The target was a type VI secretion system-associated lipoprotein from Burkholderiaceae, possibly a single domain of it: MKPTISCALKANGSALSRTGTALLVLISVSFTGCGWFGPPTAKLRELTIVAGTDANRASATALDLVFVYDAPTLAALPRTGPDWFQRRAELATALGPKISIRSVQLPPNQTLGPLRLSSHEKDALAVYCFVNYVAPAGQGVADLTPYKRMRITLTPDSVAYDGTR

The starting design was an 89-residue minibinder: MSKYSLYIKLGNNSELLVPSNTKEEYEETLRALIRNNYELIKLYMKSKGIEVSDVLESEKAIEVFKEGGLSEEQIKDFKRILQEVDEEQ

The predicted pose of the binder on its target:
């Protein structure tokens, strides 16, 4: 049996202010919900990736979705697809459980999806898309965090992102 | 259903292979995926006590790949191609 004694510790730990109790109660009511919600998580739930016939200059494309689970880690990620792919093993080791990676290899003239996220991936604070493109125009990093659904289209020289919020 | 495809979860990584119309395209795409992720796969298998050079003979590797979501047929393909990529290193 697990008694509820541990769950009731909140009454003991609060600051004791005789005149400030009413003010703390008002402030506490305002912040109680905030403490239980935590930081906002990414909205992404569904992803489709479409590779055109000449996608990535008619080459199969490596594409990683990187799910980030704490805020400091956001600053640690590379700024381009190729830099990410060059450093991927090192970063995955260094960051450990603070990220997870979904890796895709997509040939031209193929469609992948719709993909649904796992329950763990839905807890991510941010989701980035890194694409290992030959052309510089396709090497930018995309922040998928604000979109509920995303369609990624691979063209010969660039990547198009069509998301809905 | 009749598409050639594979999805596997290895710890913090998920590898997803696009369905292909032919077995040859599937195998080449899977090989590229494994080659691109070779170091991550190697590190994960080592954390499970498995050297990739021994993967074809490892009963523990079968359990790892089954836990990752592969069917028996997919495990055969994945083990073979992983061994071939290891030999290229």
């Amino acid at each position: 049996m697990k008694p509820t004694i541990s769950c009731a510790l909140k009454a003991n730990g609060s600051a004791l202010s005789r005149t400030g109790t009413a003010l703390l109660v008002l402030i506490s009511v305002s912040f109680t919900g905030c403490g239980w919600f935590g930081p906002p998580t990414a909205k992404l739930r569904e992803l489709t990736i479409v590779a055109g016939t000449d996608a990535n200059r008619a080459s199969a494309t490596a594409l990683d979705l990187v799910f980030v689970y704490d805020a400091p880690t956001l600053a640690a990620l590379p700024r381009t697809g190729p830099d990410w792919f060059q450093r991927r093993a090192e970063l995955a080791t260094a960051l450990g459980p603070k990220i997870s990676i979904r890796s895709v290899q997509l040939p031209p003239n193929q469609t992948l999806g719709p993909l649904r996220l796992s329950s763990h991936e839905k807890d991510a604070l941010a989701v980035y898309c890194f694409v290992n493109y030959v052309a510089p125009a396709g090497q930018g990093v995309a922040d998928l965090t604000p979109y509920k659904r995303m369609r990624i289209t691979l063209t010969p020289d660039s990547v198009a992102y069509d998301g809905t919020r | 259903m009749s598409k050639y495809s594979l999805y596997i979860k290895l710890g913090n990584n998920s590898e997803l292979l696009v369905p292909s119309n032919t077995k040859e395209e599937y195998e080449e795409t899977l090989r590229a995926l494994i080659r691109n992720n070779y170091e991550l796969i190697k590190l994960y298998m080592k954390s499970k006590g498995i050297e990739v050079s021994d993967v074809l003979e490892s009963e523990k590797a079968i359990e790892v790949f089954k836990e990752g979501g592969l069917s028996e047929e997919q495990i055969k393909d994945f083990k073979r191609i992983l061994q071939e990529v290891d030999e290229e290193q």

The site combined a target strand carrying S103 and Q105, the nearby P107 and L112, and a helix bearing R88 and A89. The binder laid its first helix across this surface, with its second strand alongside. All structures and binding effects here are computational estimates that only experiments could confirm.

Round 1 made the swaps V18E/L33F in the binder, and predicted affinity fell sharply. V18, on the second strand, had grazed target Q105, while L33, on the first helix, had rested against S103 and Q105. The variant could not be placed reliably. A partly buried charge or an oversized ring could be responsible, but the two were not separated.

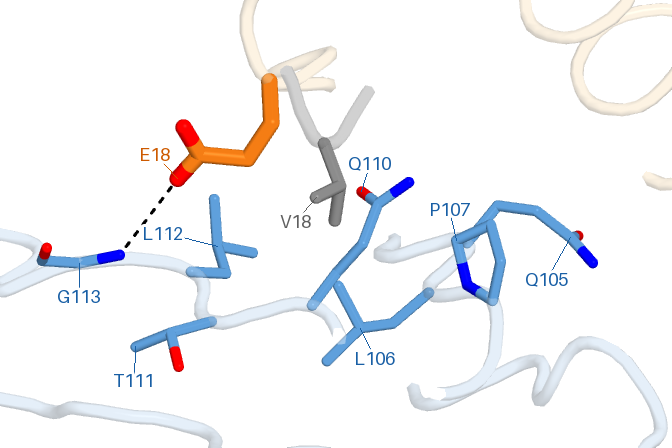
V18E near target Q105, L106 and P107, with the old side chain gray, the new one orange and target residues blue. Dashes in these pictures mark polar contacts in a single prediction; the text counts only contacts that most of the models share.

Round 2, N36T in the first helix, came out far behind in the prediction. N36 had hydrogen-bonded to target Q105 and, through its backbone, to R88. Threonine is shorter and lacks the amide, so the Q105 bond may have mattered in this background, though no dependable model of the complex emerged to show it.

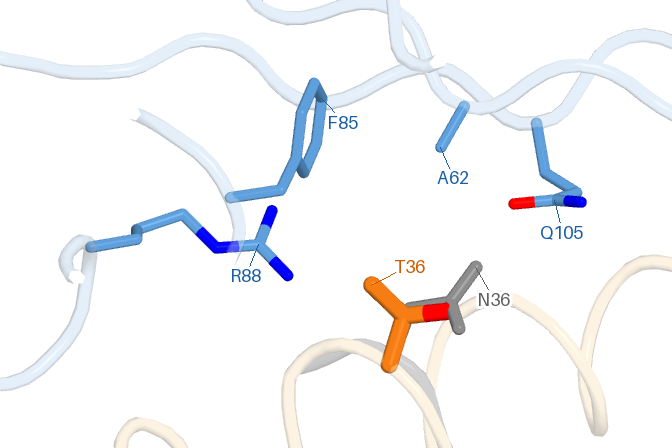
N36T laid onto the earlier design's pose, with target F85, R88 and Q105.

In round 3, E25S/N37G was predicted to bind far more weakly. In the first helix, E25 had only brushed target P107 and Q110, but N37 had hydrogen-bonded to R88 and S103. Glycine removes that side chain and tends to loosen helices, making it the likelier culprit, although the variant's placement was too uncertain to tell.

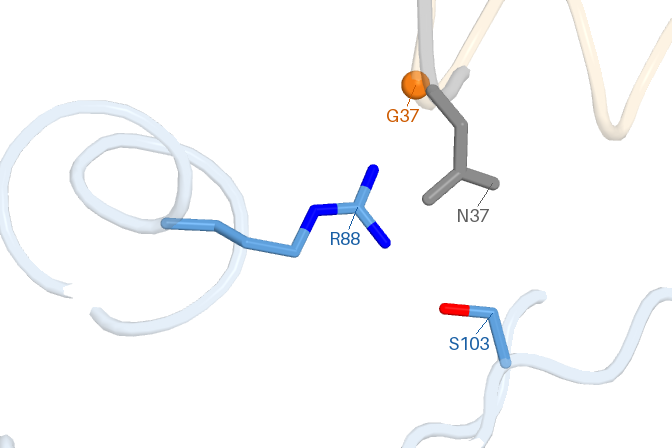
N37G laid onto the earlier design's pose, with target R88 and S103.

With L16S in round 4, predicted affinity decreased. This second-strand leucine had made only glancing contact with target S103. Serine gained a backbone hydrogen bond there, and binder N12 met S100. Those gains do not explain the decline; perhaps leucine helped hold the binder's own strand in shape.

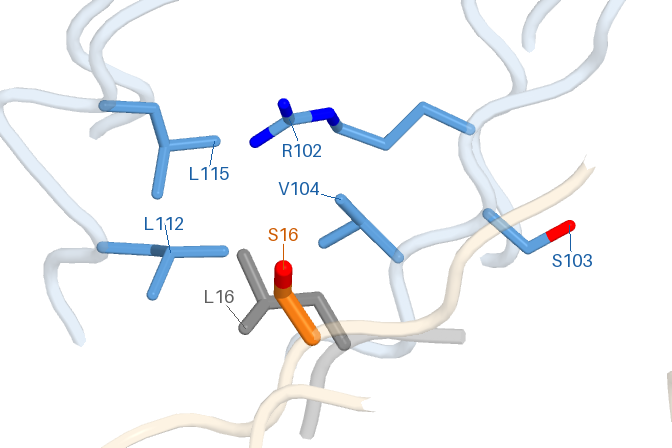
L16S beside target R102, S103 and V104.

Round 5 introduced S20A/A32L, which was predicted to stabilize the complex greatly and became the parent sequence. Position 20, on the second strand, skimmed target Q110 before and after. Position 32, on the first helix, stayed against Q105, where leucine plausibly covered more surface than alanine. Binder P19 also reached P107, while L33 lost S103. Neither swap can be credited alone.

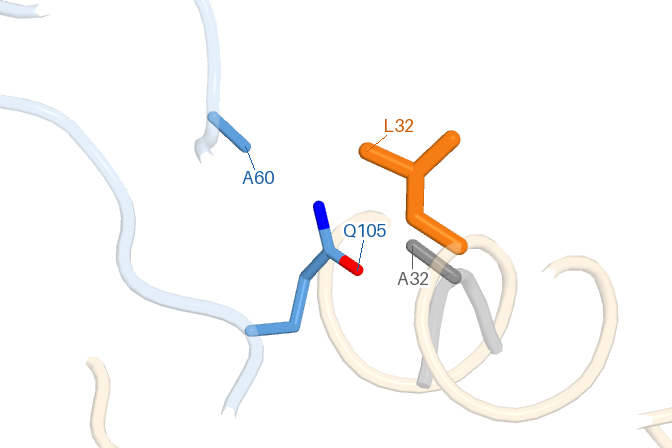
A32L with target A60 and Q105.

N37A, in round 6, was predicted to destabilize the complex severely, and no trustworthy binding mode remained. Alanine suits a helix well but cannot make asparagine's hydrogen bonds to target R88 and S103. Together with the earlier glycine variant, this suggested that the amide itself mattered, bridging the target's helix and strand.

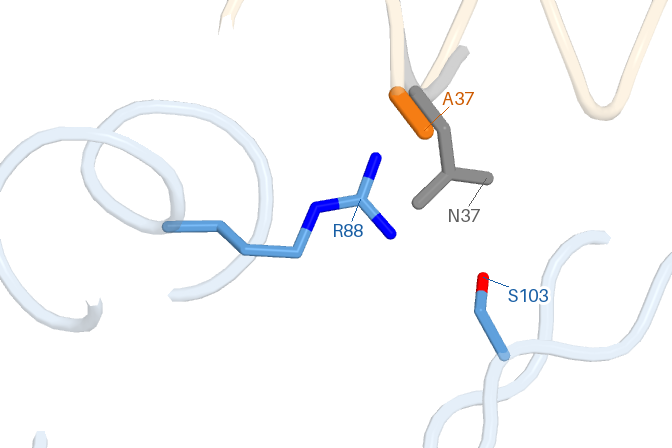
N37A laid onto the earlier design's pose, with target R88 and S103.

Round 7 tried S2Y/L43V, and the design was predicted to bind more weakly. S2, near the binder's N-terminus, had hardly met target Q110; tyrosine lay against Q110 and L112 and hydrogen-bonded to the backbone of T111 and G113. In the first helix, valine lost L43's light contact with A89 and T93. Valine's poor fit to helices may have outweighed the new contacts, but neither swap was tested alone.

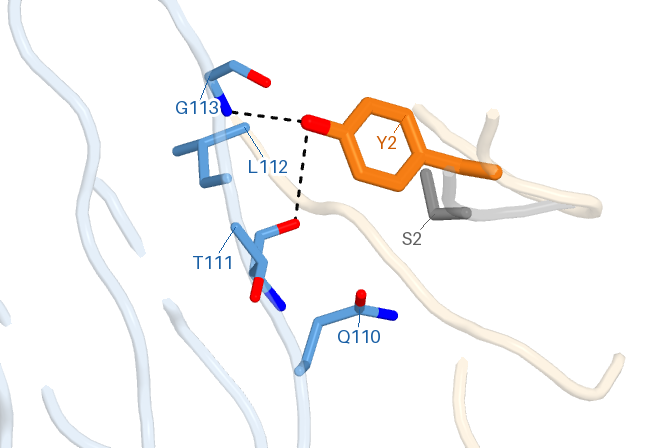
S2Y with target Q110, T111, L112 and G113.

In round 8, E39D lowered predicted affinity. Both acids sat in the first helix, just within reach of target A89. Elsewhere, binder L33 regained S103 and P19 lost P107. The local contacts offer no explanation, though aspartate is less comfortable in a helix and may have shifted the fit.

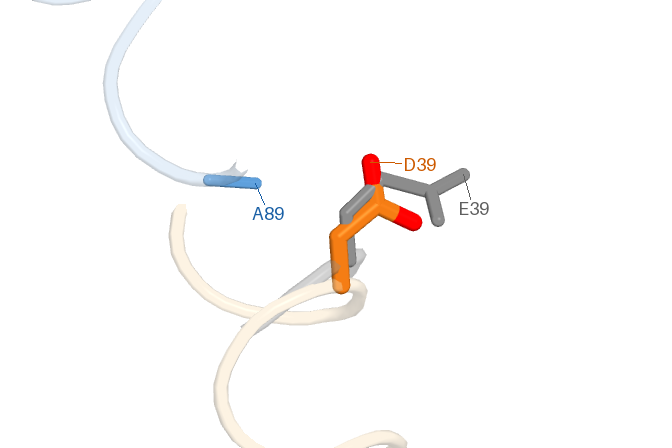
E39D beside target A89.

Round 9 combined N13S/N21D/L33I/L40I and came out behind in the prediction. In the binder's loops, S13 kept the backbone bond to target I101 but lost the packing against S100, and D21 kept the bond to Q110 but lost the one to N109's backbone. In the first helix, I33 added S103 and V104 to its Q105 contact, and I40 kept R88 while exchanging A89 for A92. Binder L17 gained L112. The cost could not be assigned to one swap.

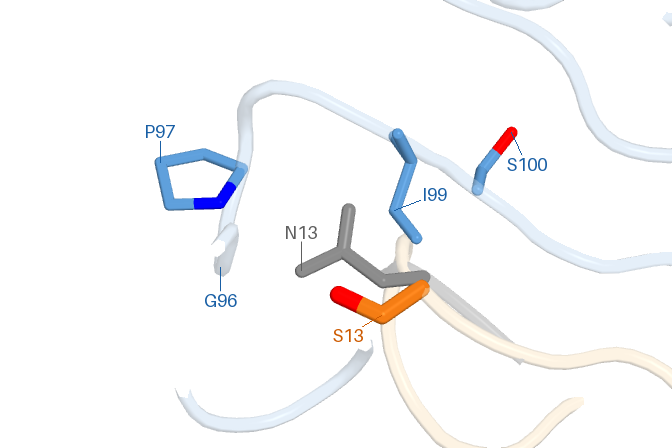
N13S with target G96, P97, I99 and S100.

L16I followed in round 10, with a large drop in predicted affinity. Where leucine had scarcely engaged target S103, isoleucine formed a backbone bond to it and nestled against R102, L112 and L115. However, binder L17 lost V104, P19 lost P107, and N21 lost its bond to Q110. The strand appeared to have been repositioned, gaining contacts at one residue at its neighbors' expense.

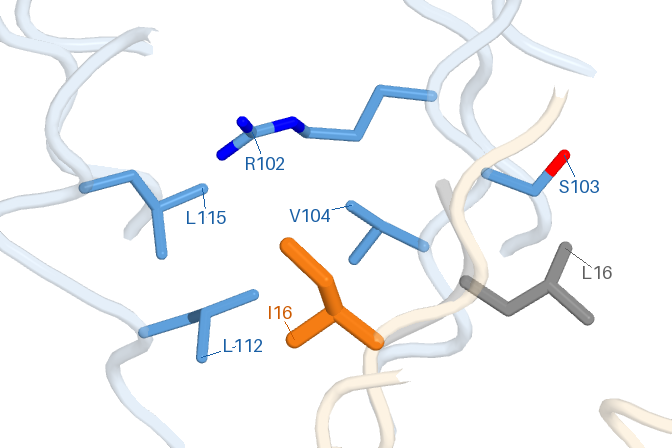
L16I with target R102, S103, V104, L112 and L115, the old binder laid onto the new pose.

Round 11, E15Q/L16R/V18A/L43M, was predicted to bind much more weakly. On the second strand, E15 had made backbone bonds to target I101 and S103 and a salt bridge to R102, albeit near the like-charged E121. Glutamine kept only a faint touch on S103. R16 took over backbone pairing with S103 from L17, also bonded to Q105 and lay against L112 and L115, but brought positive charge near R102. A18 bonded to Q105's backbone and met L106, while M43, in the helix, settled against T93. The pattern suggested a slipped strand pairing with poorer charge matching.

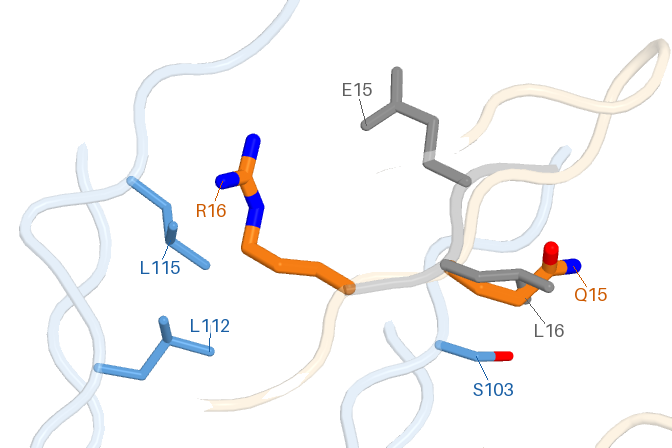
L16R and E15Q with target S103, L112 and L115, the old binder laid onto the new pose.

In round 12, E25W/T29Y/N36Q/L40E fell far behind in the prediction, leaving no credible arrangement of the complex. All four positions lay on the first helix: E25 against target P107, T29 against Q105 and P107, N36 bonded to R88 and Q105, and L40 against R88 and A89. The large rings may have crowded this face, and glutamate removed a hydrophobic side chain, but the individual effects remain unknown.

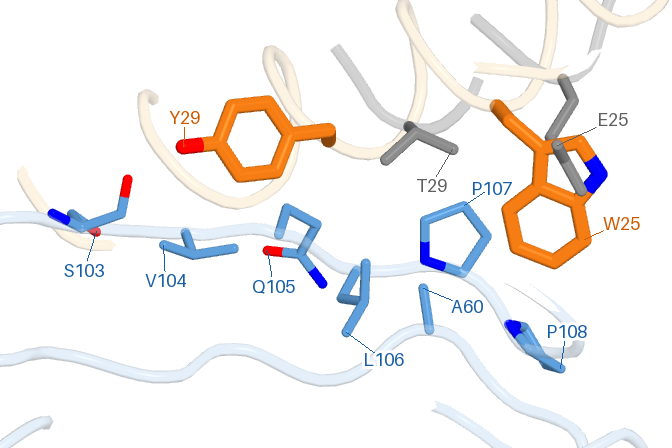
T29Y and E25W laid onto the earlier design's pose, with target A60 and S103 through P108.

Round 13 made the swap S14L, which increased predicted affinity and gave a new parent sequence. Serine, on the second strand, had only skirted target I101, whereas leucine sat firmly against it. Matching one aliphatic side chain with another probably buried more nonpolar surface. Binder L17 also gained L112, although L40 lost R88.

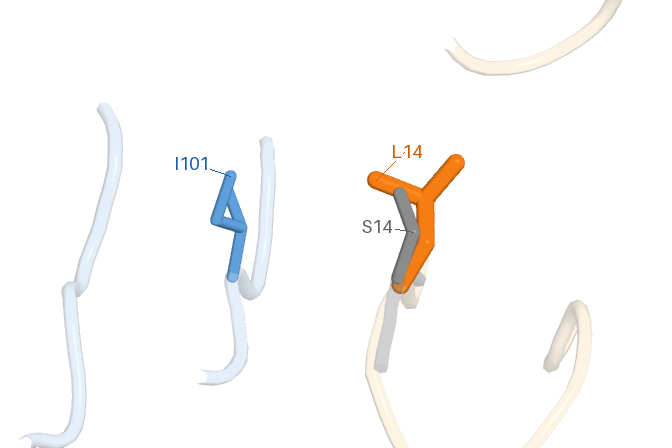
S14L beside target I101.

N21D alone, in round 14, left predicted affinity essentially unchanged, and the parent sequence was kept. This loop residue retained its hydrogen bond to target Q110 but lost the one to N109's backbone, as fits aspartate's lack of an amide donor. That bond seemed dispensable, pointing toward the other swaps as the cause of round 9's decline.

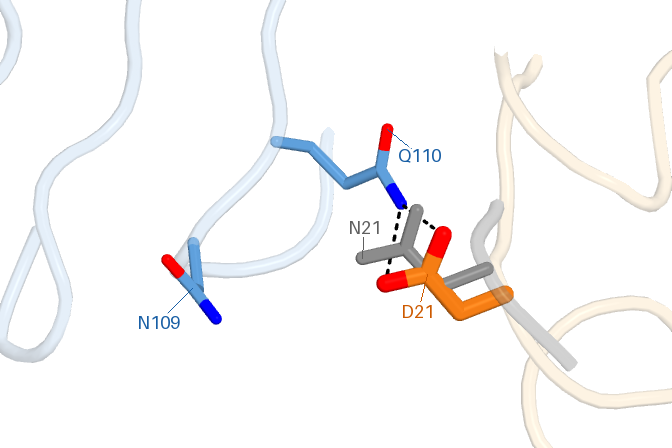
N21D with target N109 and Q110.

Round 15 brought P19A/E25T/N36T/I62V, which was predicted to bind more tightly and became the parent sequence. On the second strand, P19's packing against target L106, P107, Q110 and L112 gave way to lighter contacts. In the first helix, T25 stayed against P107, while T36 lost the Q105 bond, kept its backbone bond to R88 and gained F85. Position 62, on the second helix, made no lasting target contact either way. Binder L40 gained A92, and T29 lost P107. Threonine's methyl group may suit the F85 ring, but N36T alone had been very costly in the prediction, so its effect apparently depended on the surrounding sequence. No single swap earned the credit.

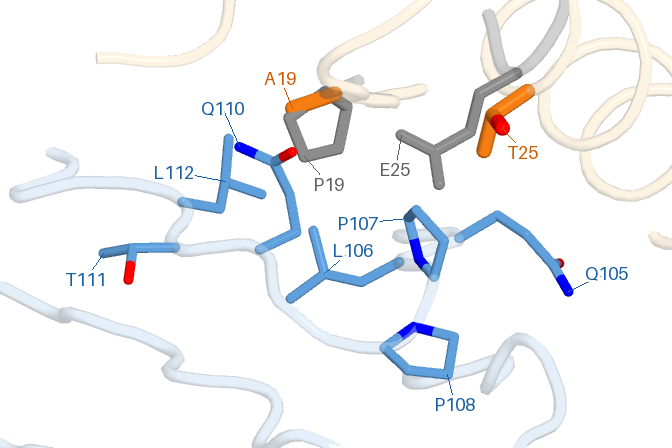
P19A and E25T with target Q105 through P108, Q110, T111 and L112.

The best design carried S14L/P19A/S20A/E25T/A32L/N36T/I62V and was predicted to bind far more tightly than the start, with a confidently modelled interface: MSKYSLYIKLGNNLELLVAANTKETYEETLRLLIRTNYELIKLYMKSKGIEVSDVLESEKAVEVFKEGGLSEEQIKDFKRILQEVDEEQ

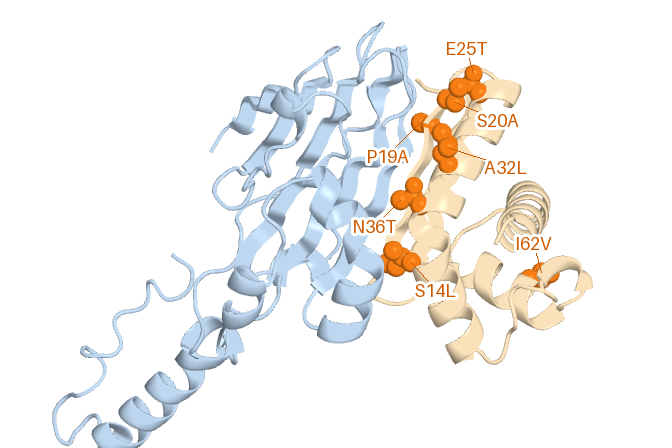
The whole final complex, with the target pale blue, the binder pale orange and side chains that differ from the start as orange spheres.

The predictions favored a binder that pairs a strand with target I101, S103 and Q105 through the backbones of N13, E15 and L17. That strand did best with leucine at 14 against target I101, an acid at 15 facing R102, and leucine at 17 among V104, L112 and L115. On the helix, they favored asparagine at 37 to bridge target R88 and S103, leucines at 32 and 33 around Q105, glutamate over aspartate at 39, and leucine at 40 against A89 and A92. Threonine at 36, against target F85, was favored only alongside other swaps.

The predictions argued against removing the N37 amide or replacing L16, which made little target contact itself, yet every variant that changed it came out behind. Bulky rings on the helix face and positive charge near target R102 also look best avoided, though both were tried only in combinations. Extra contacts at one residue were a poor guide to predicted affinity, especially when the neighboring strand contacts were lost.